Our starting design is a nanobody of 125 residues, and its target is a DUF3240 domain-containing protein from Gammaproteobacteria.

The target: MTEETLNPADSEMLLTLVVGPALSDAVIDWLLVQDDLRGFSSHHGAGHGQDPNSLSATEQVAGRQARVFFNLMLPAARFPDVLARLRAAFSGADLHYWAVPVIHSGHLEPMGKDRGG

The starting nanobody: QVQLVESGGGVVQTGDSLMLSCTVSGHISGAYLMGWFRQTPRKQREFVAAIRVSNDNTIYGNSVKGRFTVSRDNAKNMVYLRMNSLKPEDTAVYFCAVIRLLRYSPGSFGGDNYWGQGTQVTVSS

Computed backbone of the complex, before any changes:
Amino acid sequence: MTEETLNPADSEMLLTLVVGPALSDAVIDWLLVQDDLRGFSSHHGAGHGQDPNSLSATEQVAGRQARVFFNLMLPAARFPDVLARLRAAFSGADLHYWAVPVIHSGHLEPMGKDRGG
Amino acid sequence: QVQLVESGGGVVQTGDSLMLSCTVSGHISGAYLMGWFRQTPRKQREFVAAIRVSNDNTIYGNSVKGRFTVSRDNAKNMVYLRMNSLKPEDTAVYFCAVIRLLRYSPGSFGGDNYWGQGTQVTVSS
């Protein structure tokens, strides 16, 4: 197996964006038009805050906030520019983000399998 | 086979308007956004404008917001870019694109989009 991201100059970050469901389509649209991003994945989850004033009436009854999480990998060198564009596009929106360094990443291909189908 | 063909480019003066057209032929599975990018020789390709095929919601790049309008004609399978208040900074090759959402993984999504050959727009001072 070849290691894909061991050199610090080639290091990658995992950027996670977290929004409420009402913003999810706008985030999808935005991510898709960023020509220098490879792709993203998403999933639904719940936020568990301790501030009841941040919850809608339905969320106050359930005790959780509905959330959509977007995960994307990008070169660390690209992160300041991507973050600047994100801030410009979603200024004032309720969007949380974090980024973590990726120690290793790769793609394993099945032996002998036809990739094209 | 899928083909995207741009038209309407040319040489105009600062402050002029121009309309680009793109004809999309062939079937594109998973088409999600149709739109426009532009490129100068010394910069990475820049997003200009796109329209979501399911509901015609639009998205614009910051540098063109308020000046450019994207639209489409579904019956003719065309997408348009109306460019108003053109500036010398808008000089670029403009590419039509269809952005897909069905065949992606984190490492390969951007490679599945369809691109036209581009049309030159030149804005003189």

We number each chain sequentially, without an antibody scheme. All the structures and binding effects here are computed, and none is measured.

The nanobody sits against a target helix. Its Y32, L33, I99, L101 and F109 gather around the target's L32, while its F47 meets V33 and its I59 meets D29 and W30. Binder R52 and R45 form salt bridges with target D29 and D35, respectively. Each round makes one or more swaps in the best design so far, which we call the reference.

## Round 1: Y104I

The Y104I variant's affinity probably rises above the reference. Neither side chain at this CDR3 position touches the target steadily, so the contacts don't explain the gain. We carry I104 forward.

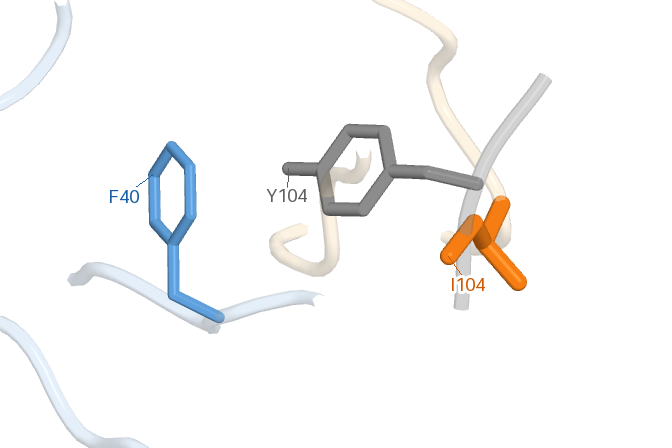
Y104I with target F40, showing the old side chain in gray, the new one in orange and the target in blue. These views use one predicted model apiece and draw its polar contacts as dashes; the text counts only contacts that most of the models share.

## Round 2: L33Y+G107T

Next comes L33Y+G107T, and the predicted outcome is a steep decline. In the reference, binder L33 lies against target D29 and L32, and binder G107 makes a backbone hydrogen bond with target S42. The variant has no reliable placement, so we can only suspect that the added bulk fits poorly.

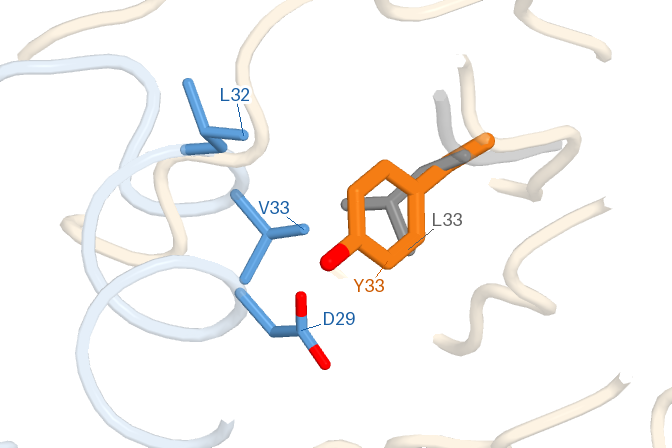
L33Y overlaid on the earlier pose, with target D29, L32 and V33.

## Round 3: Y32V+F109Y+G110D

The Y32V+F109Y+G110D form is predicted to grip less tightly, and it sits differently. Valine keeps contact with target L32 but loses I28 and the hydrogen bond to D29. Binder 109, whose backbone had paired with target strand residue F40, moves to R38, and D110 loses glycine's light touch on the target.

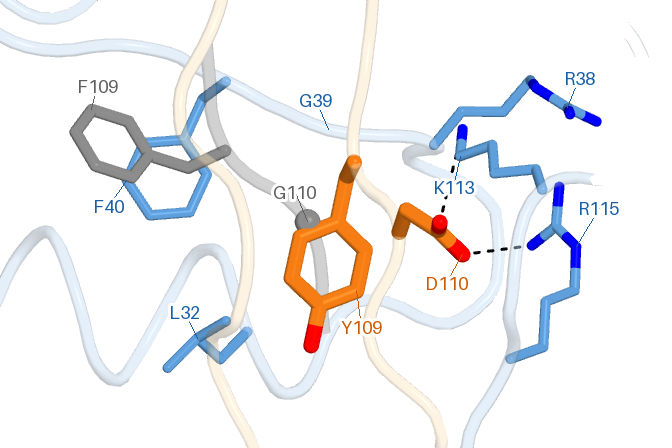
F109Y+G110D with the old binder overlaid on the new pose, near target L32, R38, G39 and F40.

## Round 4: L33V+I59V+S108T

With L33V+I59V+S108T, affinity probably sinks far below the reference, and no dependable pose emerges. Both valines shorten side chains that rest on the target helix, which may loosen the fit. The replaced S108 only grazes target F40 and S41.

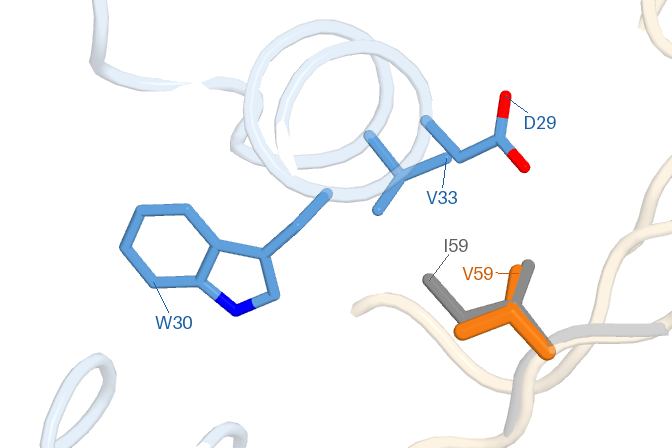
I59V overlaid on the earlier pose, with target D29, W30 and V33.

## Round 5: L33K+R52K+G111N

For L33K+R52K+G111N, the computed outcome is a large decline, again with an uncertain pose. Lysine puts a charge where binder L33 meets the target's nonpolar L32, a plausible cost. But the swaps also alter the partner of target D29 and a glycine skimming L32, so we cannot assign blame.

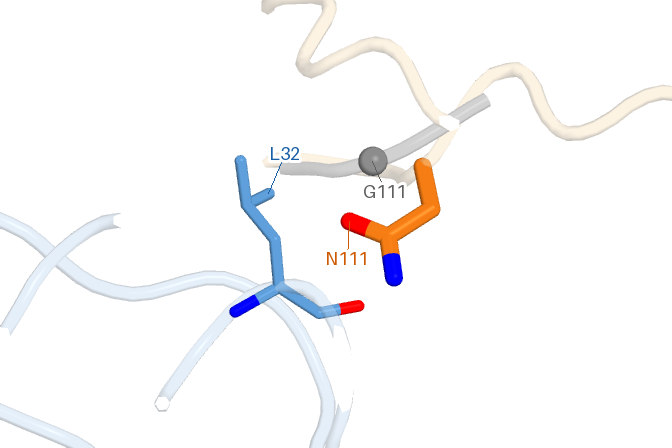
G111N overlaid on the earlier pose, with target L32.

## Round 6: Y32K+L101M+F109M

The Y32K+L101M+F109M form is expected to hold the target less tightly. K32 and M101 now only brush target L32, and M109 leaves F40 for R38. The pose shifts, bringing binder P106 against target L72 and breaking the G107 backbone bond to target S42. Losing the strand pairing may outweigh the new packing.

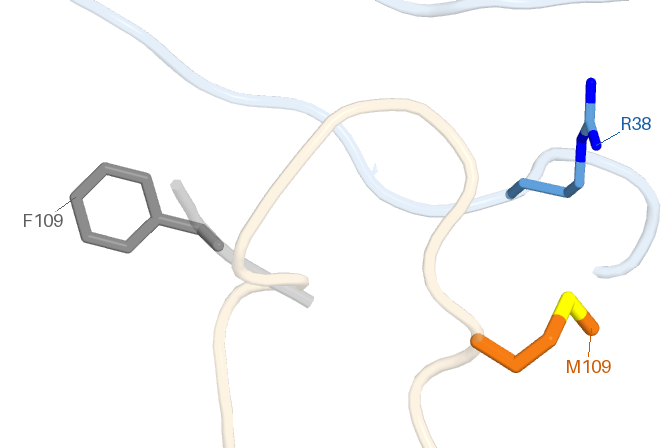
F109M with the old binder overlaid on the new pose, beside target R38.

## Round 7: I59L+F109Y+G111R

The affinity of I59L+F109Y+G111R probably climbs above the reference. L59 and Y109 keep their predecessors' contacts, so tyrosine at 109 need not displace the binder. Where glycine offered little, R111 packs against target L32 and D35 and hydrogen-bonds to the backbone of Q34, D35 and L37.

Arginine suits the end of a helix, where backbone carbonyls are often free, making it the likeliest contributor. Binder F37 also reaches target D35, though binder Y32 loses its contacts. We keep all three swaps.

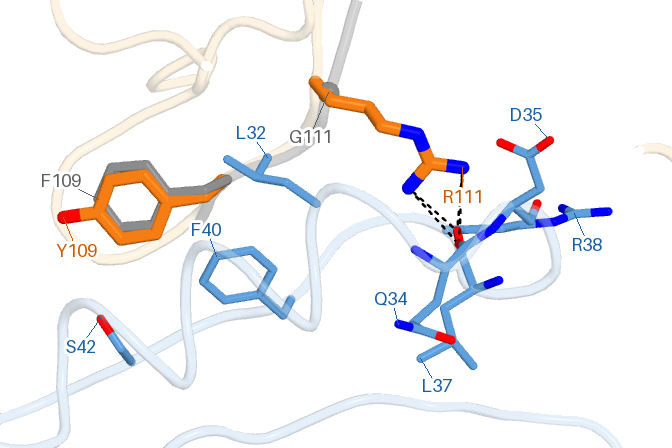
G111R+F109Y with target L32, Q34, D35, L37 and F40.

## Round 8: L59I+I104L+S108V

Now take L59I+I104L+S108V, where the prediction is essentially no change. I59 stays on target W30 and trades D29 for V33. L104 remains out of contact, and V108 grazes target F40 and S41 as serine does. These positions seem to tolerate modest swaps, and the reference stands.

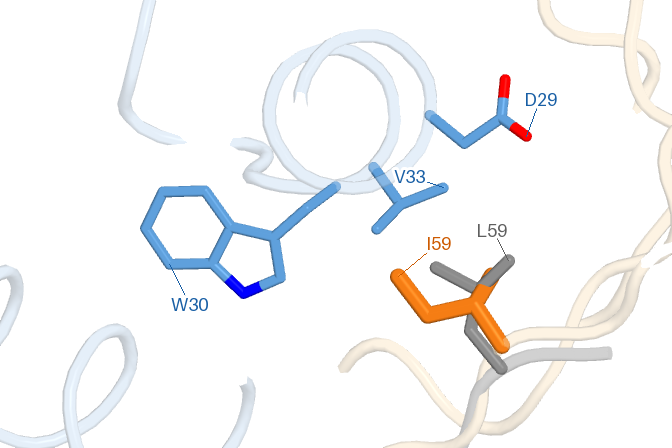
L59I with target D29, W30 and V33.

## Round 9: L33N+G107S+G110K

The L33N+G107S+G110K form has a far weaker predicted grip. S107 preserves the backbone bond to target S42, and K110 is as peripheral as glycine was. The polar N33, however, leaves target L32 and hardly reaches D29, which points toward lost nonpolar packing.

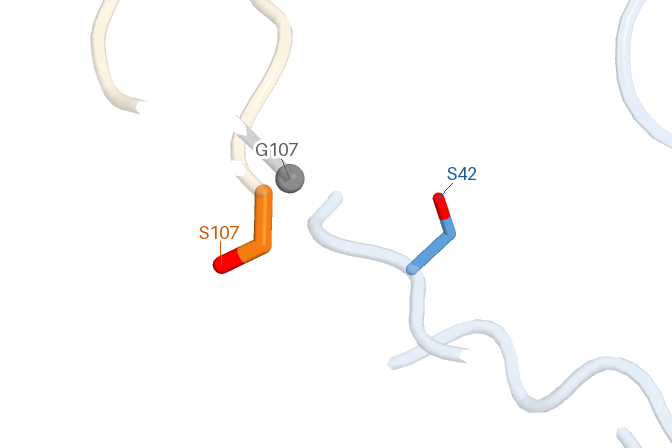
G107S with target S42.

## Round 10: L33K+R100K+Y109F

Affinity for L33K+R100K+Y109F probably falls far below the reference. K33 gains a salt bridge to target D29 and touches V33, but abandons L32. Binder L59 and L101 also come away from target D29 and I28, respectively. K100 loses only a faint contact, and F109 retains the F40 pairing. The salt bridge looks like poor compensation for the packing.

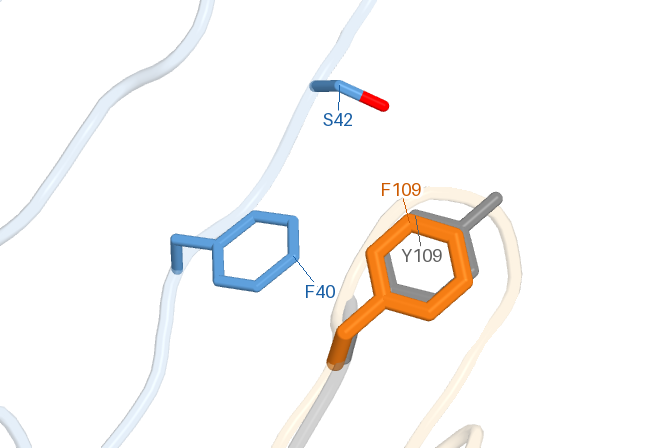
Y109F with target F40 and S42.

## Round 11: L101N+Y109R+G110V

We turn to L101N+Y109R+G110V, and modelled binding declines sharply. Binder L101 spans target I28, L32 and F40, a nonpolar patch where asparagine keeps only L32. R109 moves from F40 to R38, and V110 has no lasting contact. In the shifted pose, binder Y32 regains the helix, but L33 loses target L32 and G107 loses S42.

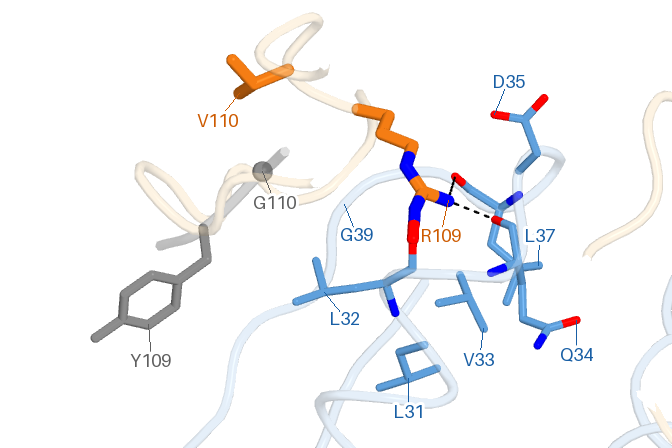
Y109R+G110V with the old binder overlaid on the new pose, near target L32, D35, L37 and G39.

## Round 12: L33I+A50E+L101V

The L33I+A50E+L101V form is expected to grip much less tightly, and its placement is unresolved. Both leucines around target L32 become beta-branched, while binder 50, just within reach of target V33, gains a charge. Staying hydrophobic may not be enough, though the glutamate could also be responsible.

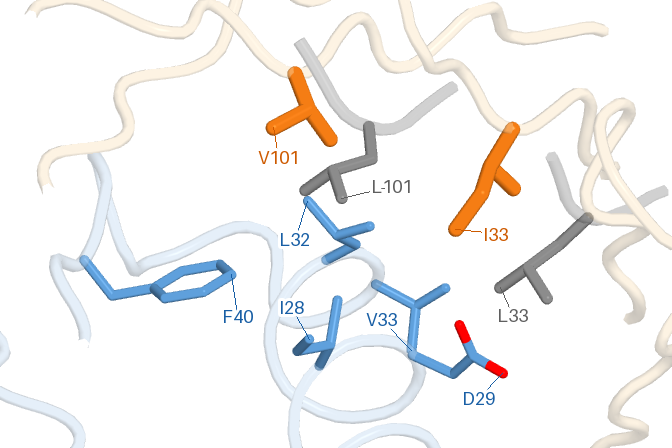
L101V+L33I with target I28, D29, L32, V33 and F40.

## Round 13: G107P+R111Q

The G107P+R111Q variant probably drops below the reference in affinity. Proline has no backbone NH, and the bond to target S42 disappears. The shorter Q111 loses arginine's backbone bonds and merely skims target L32, L37 and R38. Binder Y32 returns to the helix, but L101 leaves target F40.

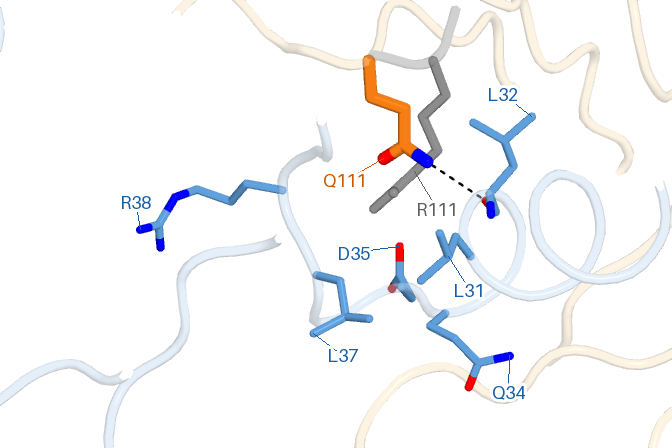
R111Q with target L32, Q34, D35, L37 and R38.

## Round 14: Y32R+N113K

With Y32R+N113K, the predicted outcome is an improvement. Neither old residue has a steady contact in the reference. R32 forms salt bridges with target D25 and D29, bonds to the D25 backbone and lies along I28. K113 pairs with target D35 as binder R45 lets go, and R111 adds a bond to the target's L31 backbone. Positive charge plausibly suits this acidic face, and both swaps go forward.

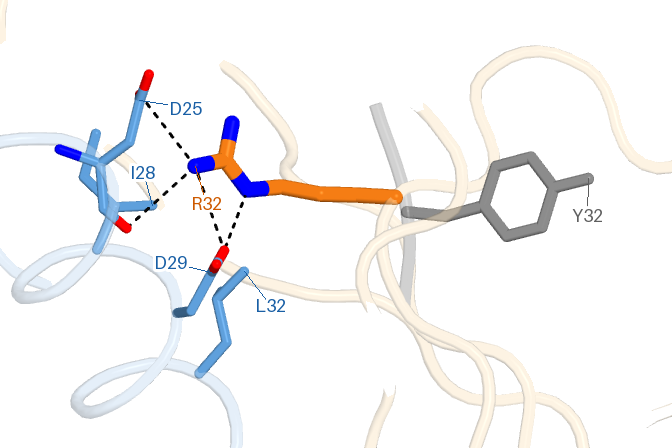
Y32R with target D25, I28, D29 and L32.

## Round 15: Y109L+R111Y

The Y109L+R111Y form has a looser computed grip. Y111 still covers target L32 but loses arginine's backbone bonds, although binder K113 picks one up. L109 gives up its pairing with target F40, and binder L101 and G107 lose F40 and S42, respectively. Both the helix end and the strand appear less secure.

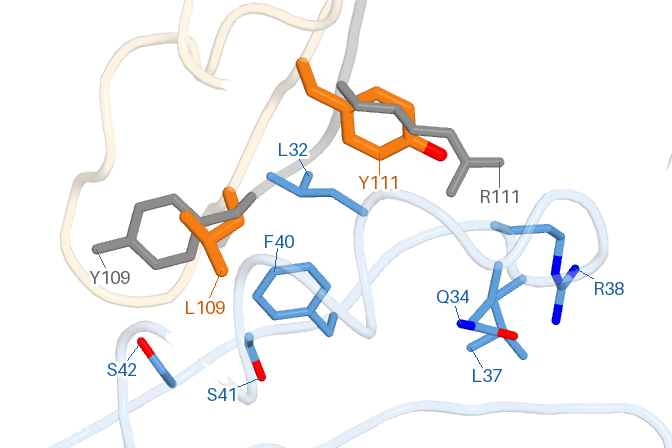
R111Y+Y109L with target L32, Q34, L37, F40 and S42.

## Round 16: R32M+L33H

Affinity for R32M+L33H probably lands far below the reference. Neutral M32 exchanges the salt bridges to target D25 and D29 for packing on L32, and binder L101 loses target I28. H33 keeps leucine's partners and adds a hydrogen bond to D29, so the contacts reveal no clear fault there.

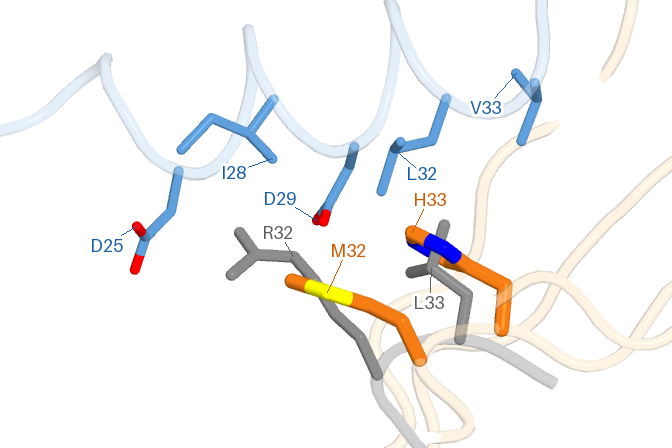
R32M+L33H with target D25, I28, D29 and L32.

## Round 17: R52K+G110P+K113I

For R52K+G110P+K113I, the expected outcome is a decline. K52 preserves the salt bridges to target D25 and D29, and P110 settles on target F40 while binder L101 leaves it. I113 cannot pair with target D35. Binder R111 takes over that bridge but loses its bonds to target L31 and Q34, a possibly costly trade.

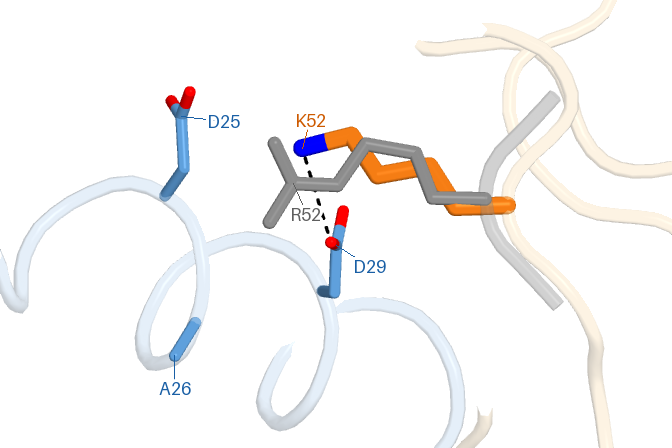
R52K with target D25, A26 and D29.

## Round 18: R32Y+S108N+Y109F

The R32Y+S108N+Y109F form is predicted to bind less tightly. N108 and F109 reproduce the old contacts with the target strand, whereas Y32 loses everything arginine held at target D25, I28 and D29. That suggests the arginine matters, without isolating it.

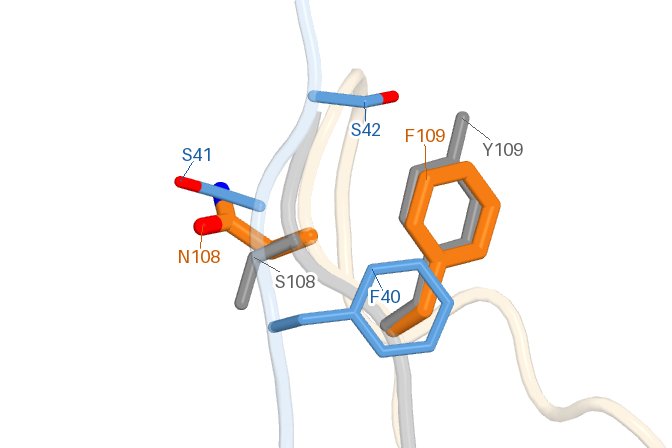
Y109F+S108N with target F40, S41 and S42.

## What this target wants

The best design comes from round 14 and carries Y32R+I59L+Y104I+F109Y+G111R+N113K. Its predicted binding is far better than the start's, with a confidently modelled interface.

Its sequence: QVQLVESGGGVVQTGDSLMLSCTVSGHISGARLMGWFRQTPRKQREFVAAIRVSNDNTLYGNSVKGRFTVSRDNAKNMVYLRMNSLKPEDTAVYFCAVIRLLRISPGSYGRDKYWGQGTQVTVSS

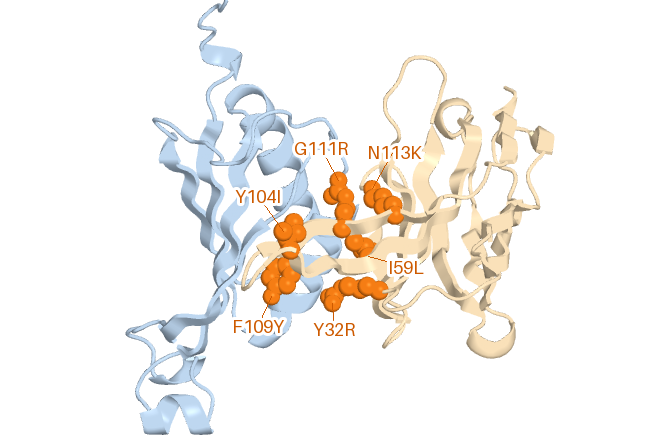
The final complex, with the target pale blue, the binder pale orange and side chains changed from the start as orange spheres.

The predictions favor a nonpolar core around target I28, L32, V33 and F40, supplied by binder L33, F37, F47, I99 and L101, with leucine or isoleucine nearby at 59. Around it they favor positive side chains: R32 and R52 for target D25 and D29, K113 for D35, and R111 for the backbone at the helix end. They also favor backbone pairing from binder G107 and an aromatic 109 to target S42 and F40. Isoleucine beats tyrosine at binder 104 in the computations, for reasons the contacts leave open.

Above all, the predictions argue against replacing binder L33: every variant that does so fares far worse, although always alongside other swaps. With the same caveat, they discourage changing L101, putting proline at 107, removing the ring at 109 or giving up the positive side chains.